# Fitting a nanobody to a TIGR04076 family protein

A site that mixes polar and oily groups poses two problems: a binder must cover the oily surface and make up for the hydrogen bonds to water that it displaces. The target here, a bacterial TIGR04076 family protein, offers such a mixture across strands, loops and a little helix. All structures and outcomes below are computed predictions, and none has been measured.

Target sequence: MAKDPGIGYRVMATIIGAKGTCSAGHEVGESFEISCHNSGGLCGFFYHDIFPSLSTFQFGGSLPWWEGDTISLQCPDSDNLVTLKLERSERK

Starting nanobody: QVQLVESGGGPVEAGGSLRLSCAASGRIDSDLRMAWFRQAPGKEREFLSVLSWSSGRTSIADSVKGRFTMSRDPAKITVYLQMNGLKPEDTAVYYCAADYYSGYGFSTDARRYLDWGQGTQVTVSS

Predicted structure:
Amino acid sequence: MAKDPGIGYRVMATIIGAKGTCSAGHEVGESFEISCHNSGGLCGFFYHDIFPSLSTFQFGGSLPWWEGDTISLQCPDSDNLVTLKLERSERK
Amino acid sequence: QVQLVESGGGPVEAGGSLRLSCAASGRIDSDLRMAWFRQAPGKEREFLSVLSWSSGRTSIADSVKGRFTMSRDPAKITVYLQMNGLKPEDTAVYYCAADYYSGYGFSTDARRYLDWGQGTQVTVSS
């Protein structure tokens, strides 16, 4: 198992919605810590797809369409459309 | 999840104006996007406009640009769609929707939106 060096912001992921049943077993309400070094158990396809956003978010960056310290992202499986919220906070 | 209630639909004569309202309740996160779609009989839902809740910034579909505008009232947790210069082809059920797609901006694809109101009928007579 990879170690998480604990750099940048702490990021919490929450599954906030879905249209169907996730093949990887993700369920609405599921929450876990996530980082560039720790997938938190997120489906590999979803983690891969969100990685550019996650890395920018974790290290305190922003994009012109981001507002505040929360972003939402959707799984590339458009049939099941698992939807993820990321919230960042400073590490203690 | 947010709960959405539309109001303000009804009959209107061609060239007329109508303002739709959508009241939201439930969890309102900073990345909330609220959108208007419409669905004419036999057609798929068509994107009209989206508003970013925290900033109030809007984007509007080219097909209605110049006639429709979207706004909000933060105190009432409500968004509006002001529709001017209405035409018979604007006849449709108008839907309010909410989504958390903020990592990518916004989506014009109705399939990306998770929370929907029940819809309000707008009928434009010629």
């Amino acid at each position: 198992m990879a170690k998480d060096p604990g750099i940048g912001y702490r990021v919490m992921a929450t599954i906030i919605g879905a249209k169907g049943t996730c093949s990887a077993g993700h369920e609405v309400g599921e929450s876990f810590e996530i980082s560039c070094h720790n997938s938190g158990g997120l489906c590999g396809f979803f983690y891969h797809d969100i990685f550019p956003s996650l890395s920018t978010f974790q290290f305190g960056g922003s994009l012109p369409w981001w507002e505040g310290d929360t972003i939402s992202l959707q799984c590339p499986d458009s049939d099941n459309l698992v939807t993820l919220k990321l919230e960042r906070s400073e590490r203690k | 999840q947010v709960q959405l209630v539309e109001s303000g639909g009804g009959p209107v004569e061609a060239g007329g104006s109508l303002r739709l309202s959508c009241a939201a309740s439930g969890r309102i996160d900073s990345d909330l996007r609220m959108a208007w779609f419409r669905q004419a009989p036999g057609k798929e839902r068509e994107f009209l406009s989206v508003l970013s809740w925290s900033s109030g910034r809007t984007s509007i579909a080219d097909s209605v640009k110049g006639r429709f505008t979207m706004s909000r009232d933060p105190a009432k947790i409500t968004v509006y769609l002001q529709m001017n210069g209405l035409k018979p082809e604007d006849t449709a059920v108008y839907y309010c929707a909410a989504d958390y797609y903020s990592g990518y901006g916004f989506s014009t694809d109705a399939r990306r939106y998770l929370d929907w109101g029940q819809g309000t009928q707008v009928t434009v007579s010629s």

Numbering is sequential along each chain and follows no antibody convention. Each candidate makes replacements in the parent sequence, the best nanobody so far, within the binding loops CDR1, CDR2 and CDR3. The starting design has no reliable pose on the target.

## Candidate 1

Q: How is binding affected by S to G at position 55 and G to V at position 103?

A: Negatively, by prediction. CDR2 loses a hydroxyl and CDR3 gains a branched side chain, but neither design docks reliably enough for contacts to explain the decline.

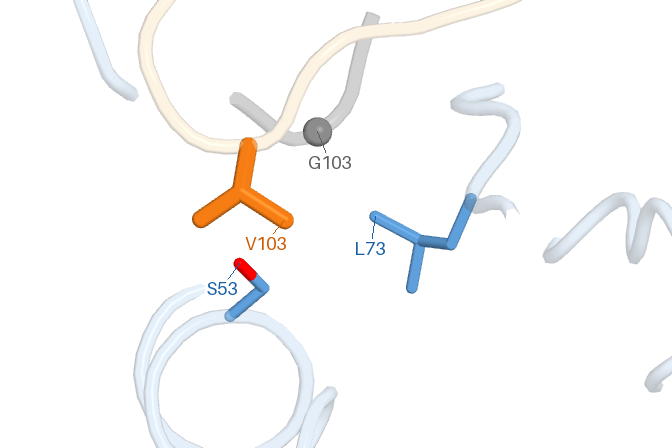
G to V at position 103 near target S53 and L73, with the old binder laid onto the new pose (old side chain gray, new orange, target blue). The close-ups each come from a single predicted structure, whose polar contacts are dashed; the text follows the consensus of the predictions, so the two can differ.

## Candidate 2

Q: Do S to Q at position 54, S to D at position 55 and Y to F at position 101 help or harm?

A: They harm predicted binding. CDR2 gains bulk and negative charge while CDR3 loses a hydroxyl, and no trustworthy pose shows which matters.

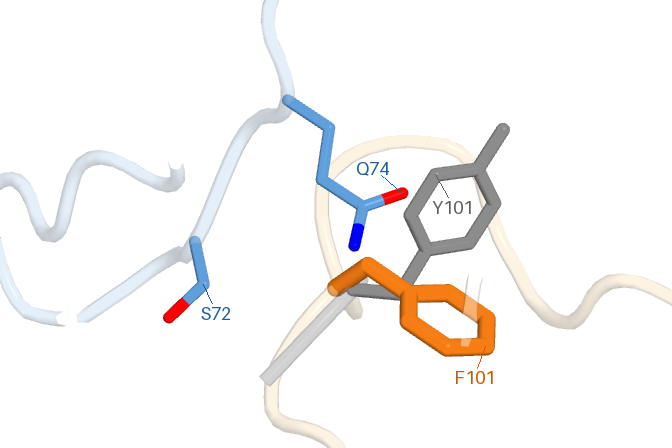
Y to F at position 101, near target S72 and Q74.

## Candidate 3

Q: With S to T at position 30, S to V at position 55 and Y to T at position 100, does the nanobody bind less or more avidly?

A: Less avidly, as modelled. Each loop gains a branched residue and CDR3 loses a ring, but the contacts remain uncertain.

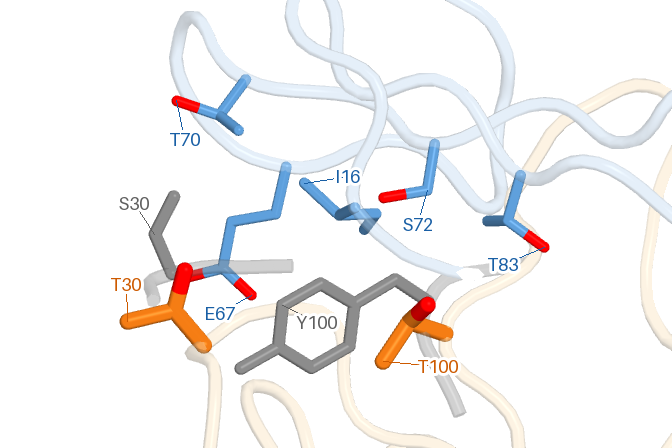
Y to T at position 100 and S to T at position 30, with target I16, E67, T70, S72 and T83.

## Candidate 4

Q: Does D to F at position 29 outperform the parent sequence?

A: No, it is predicted to underperform. Trading a CDR1 charge for an aromatic ring yields no dependable pose, and the starting design remains the parent sequence.

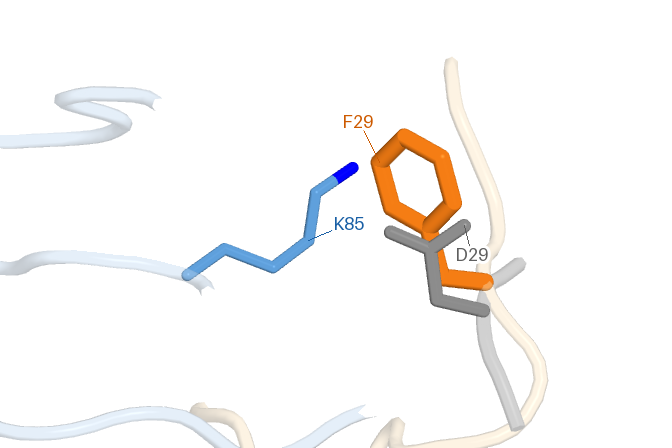
D to F at position 29, beside target K85.

## Candidate 5

Q: How is binding affected by D to T at position 99 and G to A at position 103?

A: Positively, in the prediction, and a credible pose appears. In CDR3, T99 hydrogen-bonds to target Q74. A103 rests against target I71 and L73, while its backbone hydrogen-bonds to target W65, W66 and the backbone of S72.

Alanine may steady the loop while supplying a small oily contact, though the two replacements cannot be credited separately. Both are carried forward.

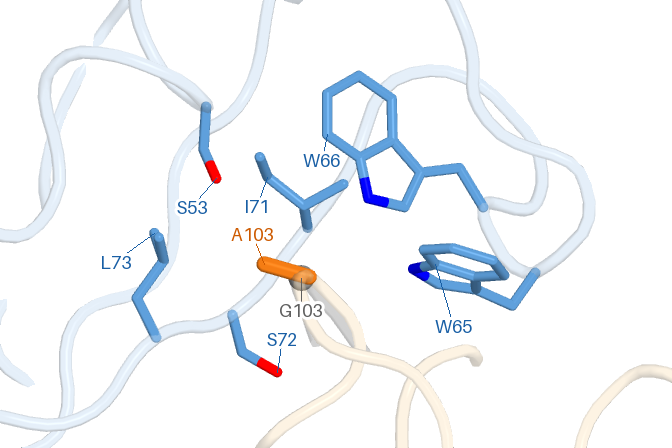
G to A at position 103, among target W65, W66, I71, S72 and L73.

## Candidate 6

Q: Does S to N at position 55 help or harm?

A: Neither, really, as computed. Both polar side chains hydrogen-bond to target E67. Nearby, binder S52 loses its bond to E67 and binder R57 leaves target W65, with little apparent cost. The parent sequence stays.

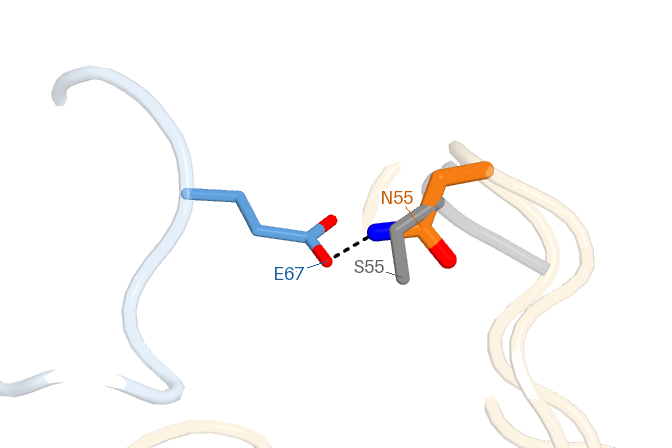
S to N at position 55, beside target E67.

## Candidate 7

Q: With Y to K at position 101, A to S at position 103 and G to D at position 105, is binding less or more avid?

A: Far less avid, by prediction, with no reliable pose. In the parent sequence, Y101 lies against target Q74, A103 meets target I71 and L73, and G105 grazes target W65. Two charges and a hydroxyl plausibly suit this partly oily surface poorly, though their effects are not separable.

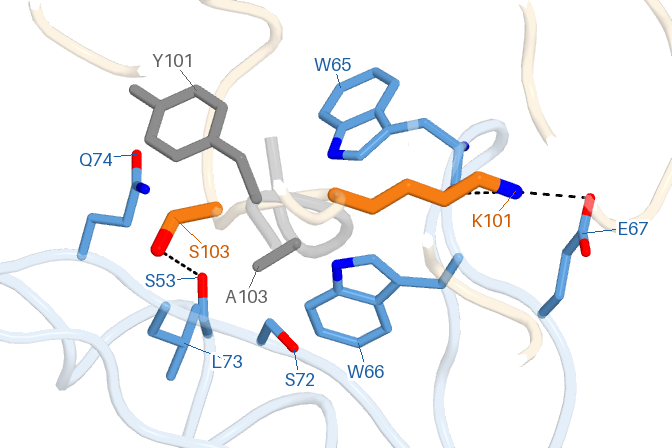
A to S at position 103 and Y to K at position 101, near target W65, W66, S72, L73 and Q74.

## Candidate 8

Q: Does S to V at position 52 outperform the parent sequence?

A: No, predicted binding falls sharply and the pose becomes uncertain. Valine cannot reproduce serine's hydrogen bond to target E67. Yet candidate 6 loses that bond harmlessly, so valine's oily bulk in CDR2 may be the greater problem.

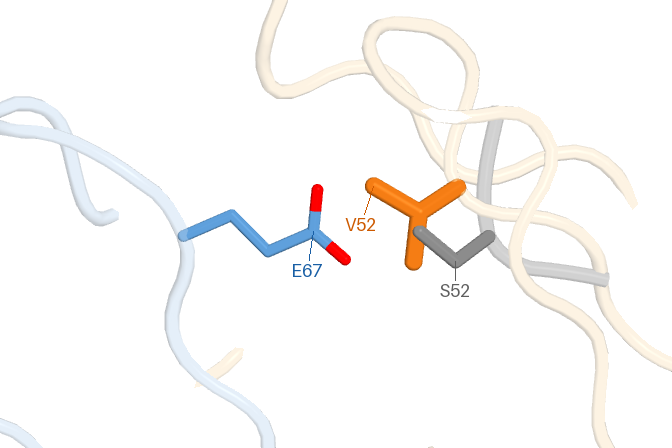
S to V at position 52, beside target E67.

## Candidate 9

Q: How is binding affected by R to Y at position 111?

A: It isn't, really, in the model. The backbone of this CDR3 residue still bonds to target K19, and the ring adds contact with target S78 and L81. Binder L114 shifts from target T83 toward G17 and K19, while binder R57 leaves target W65. The exchange brings no clear gain and is not kept.

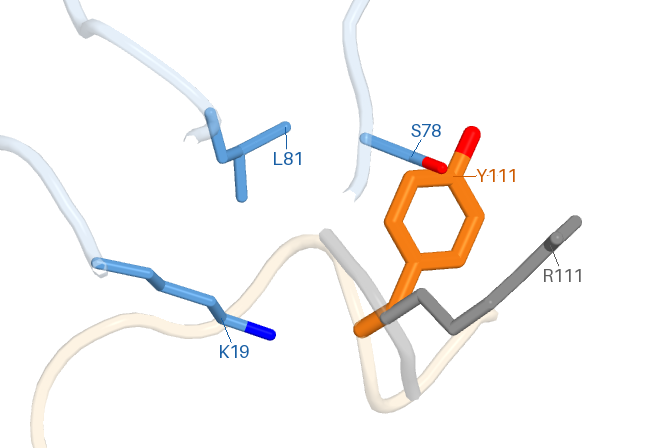
R to Y at position 111, with target K19, S78 and L81.

## Candidate 10

Q: Does Y to F at position 113 help or harm?

A: It harms computed binding, and the docking becomes unreliable. Y113 only brushes target K19 and L81, so its contacts do not explain the loss. Its hydroxyl might support the shape of CDR3.

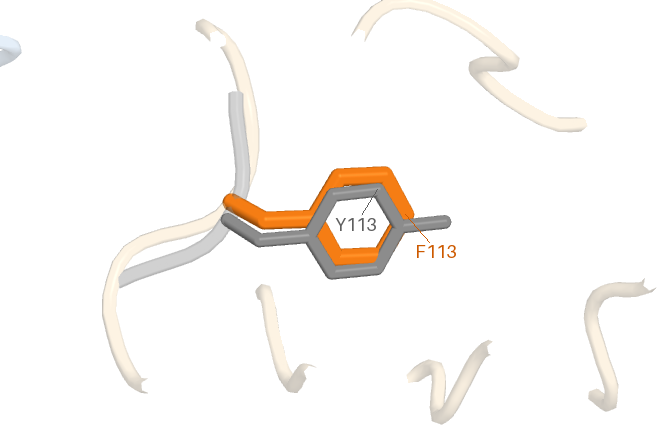
Y to F at position 113, with no target residue close enough to draw.

## Candidate 11

Q: With R to A at position 33 and S to Q at position 102, is binding less or more avid?

A: Less avid, as predicted, with no settled pose. R33 in CDR1 only skims target W65, whereas S102 in CDR3 bonds to target S72 through both backbone and hydroxyl. The longer glutamine may disrupt that close pairing, although this candidate does not isolate it.

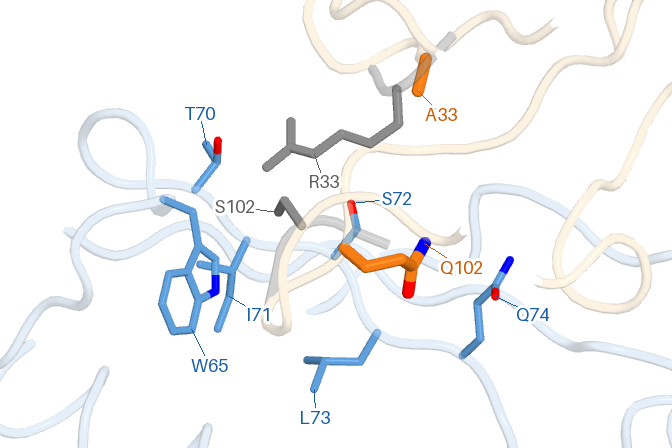
S to Q at position 102 and R to A at position 33, near target W65, I71, S72 and L73.

## Candidate 12

Q: Does S to T at position 107 outperform the parent sequence?

A: Yes, it is predicted to, and it is carried forward. Neither residue touches the target consistently, and binder R57 loses contact with target W65, so the contacts offer no explanation. Threonine's branching may favor a useful CDR3 shape.

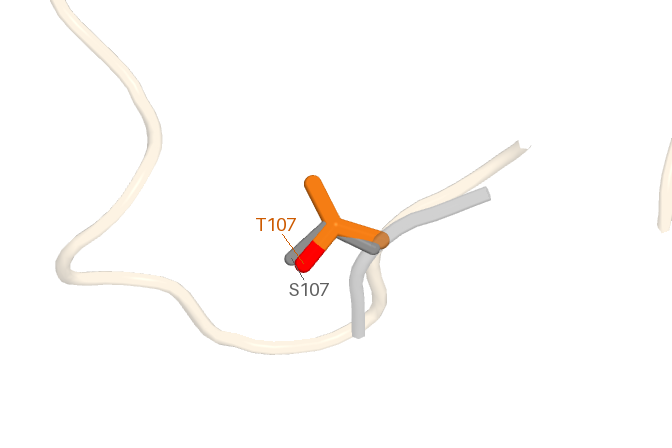
S to T at position 107, with no target residue close enough to draw.

## Candidate 13

Q: How is binding affected by D to F at position 29, R to A at position 33 and S to N at position 55?

A: Very positively, as modelled, and all three are kept. D29 forms a salt bridge with target K85, whereas F29 lies against both K85 and target I16. A33 gives up arginine's faint contacts with target W65 and E67. N55 keeps the hydrogen bond to E67 and also presses against it. Elsewhere, binder S52 and R57 lose their polar links to E67, and binder Y101 loses its backbone bond to target S72.

Burying a ring against isoleucine and lysine's hydrocarbon stem could explain the gain, but no replacement earns sole credit. F29 and A33 both appear in earlier losing candidates, which suggests that the surrounding sequence matters.

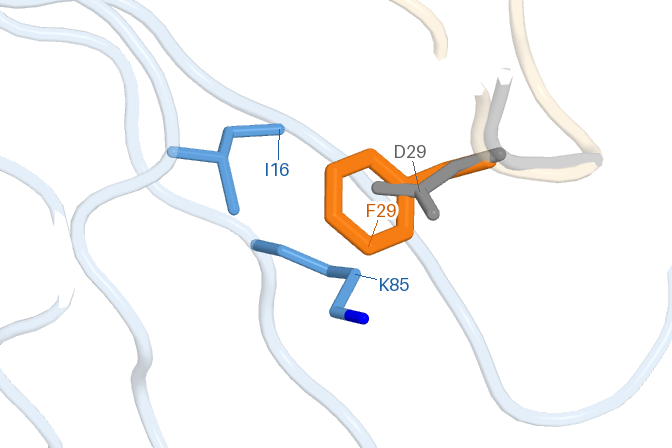
D to F at position 29, with target I16 and K85.

## Candidate 14

Q: Do D to H at position 31, S to H at position 54 and A to V at position 103 help or harm?

A: They greatly harm predicted binding. D31 hydrogen-bonds to target S72, while H31 merely brushes target E67 and T70. H54 retains the bond to E67, and V103 touches target W66 but no longer bonds to it. Binder Y100 and Y101 lose contacts with target Q74, and CDR1 rearranges around target K85. Together, the larger side chains may unseat the loops.

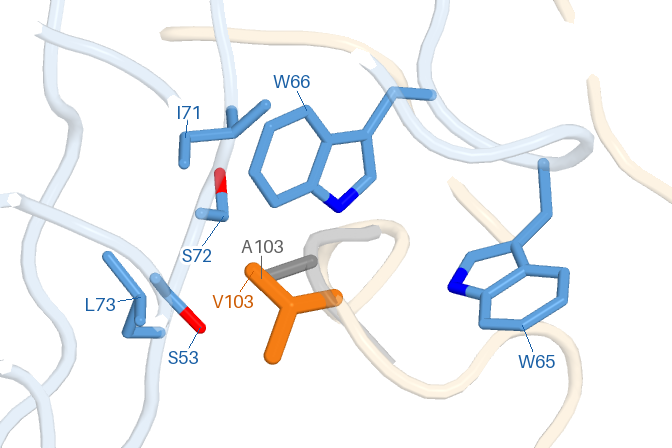
A to V at position 103, among target W65, W66, I71, S72 and L73.

## Candidate 15

Q: With S to F at position 102 and Y to D at position 104, is binding less or more avid?

A: Far less avid, by computation, and no dependable pose remains. In the parent sequence, S102 pairs with target S72 and Y104 covers target L73. A ring may crowd the first contact, and a carboxylate is a poor partner for leucine. Either could be responsible.

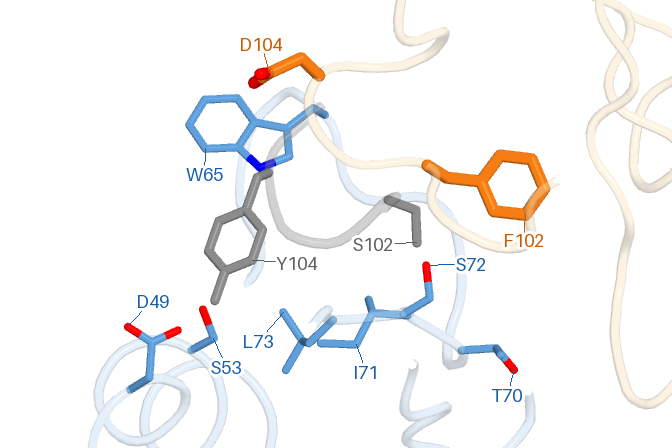
S to F at position 102 and Y to D at position 104, near target D49, S53, W65, S72 and L73.

## Candidate 16

Q: Does N to S at position 55, with T to Q at position 58, outperform the parent sequence?

A: No, they are expected to perform alike, so the parent sequence stays. Serine makes the same kinds of contact with target E67 as asparagine, and neither residue at position 58 engages the target steadily.

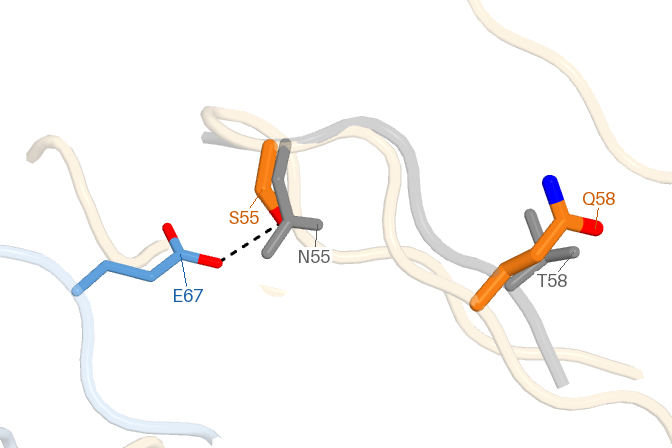
N to S at position 55 and T to Q at position 58, with target E67.

## Candidate 17

Q: How is binding affected by R to K at position 111?

A: Hardly at all, by prediction, and arginine stays. The bond to target K19 comes from the binder's backbone, which probably explains why arginine, lysine and tyrosine all serve.

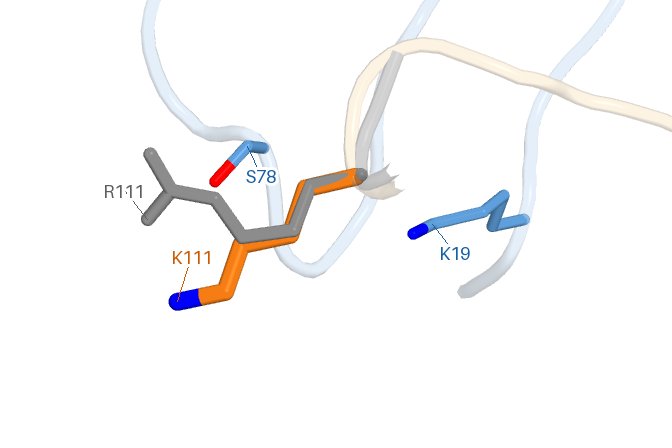
R to K at position 111, near target K19 and S78.

## What this target wants

The best design is candidate 13, which carries F29, A33, N55, T99, A103 and T107 and is predicted to bind far better than the start.

Final sequence: QVQLVESGGGPVEAGGSLRLSCAASGRIFSDLAMAWFRQAPGKEREFLSVLSWSNGRTSIADSVKGRFTMSRDPAKITVYLQMNGLKPEDTAVYYCAATYYSAYGFTTDARRYLDWGQGTQVTVSS

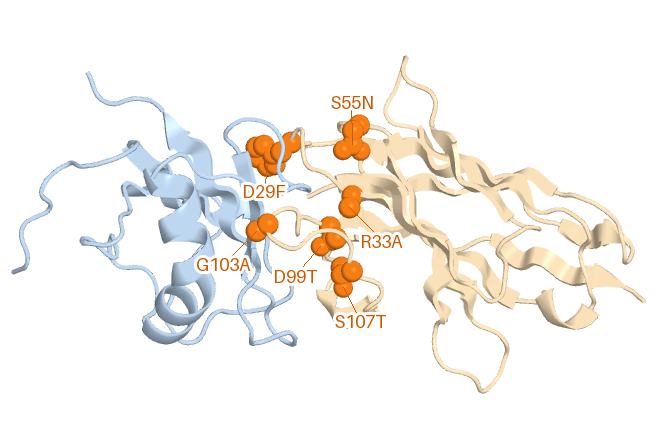
The final complex, with the target pale blue, the binder pale orange and side chains that differ from the start as orange spheres.

The predictions favor a CDR3 that lies closely along the target strand from I71 to Q74. Small S102 and A103 pair their backbones with target S72, polar T99 bonds to target Q74, and aromatic Y100, Y101 and Y104 cover target I16, Q74 and L73 respectively. Binder R112 and L114 extend the interface over target L81, though neither is varied here.

Around that core, the favored design places aromatic F29 against target I16 and K85, acidic D31 at target S72, and small hydrogen-bond donors at positions 54 and 55 facing target E67. Position 111 is tolerant, while T107 and Y113 are preferred despite little direct contact. The predictions disfavor valine at position 52 and combinations that put bulk at positions 102 or 103 or charges beside them.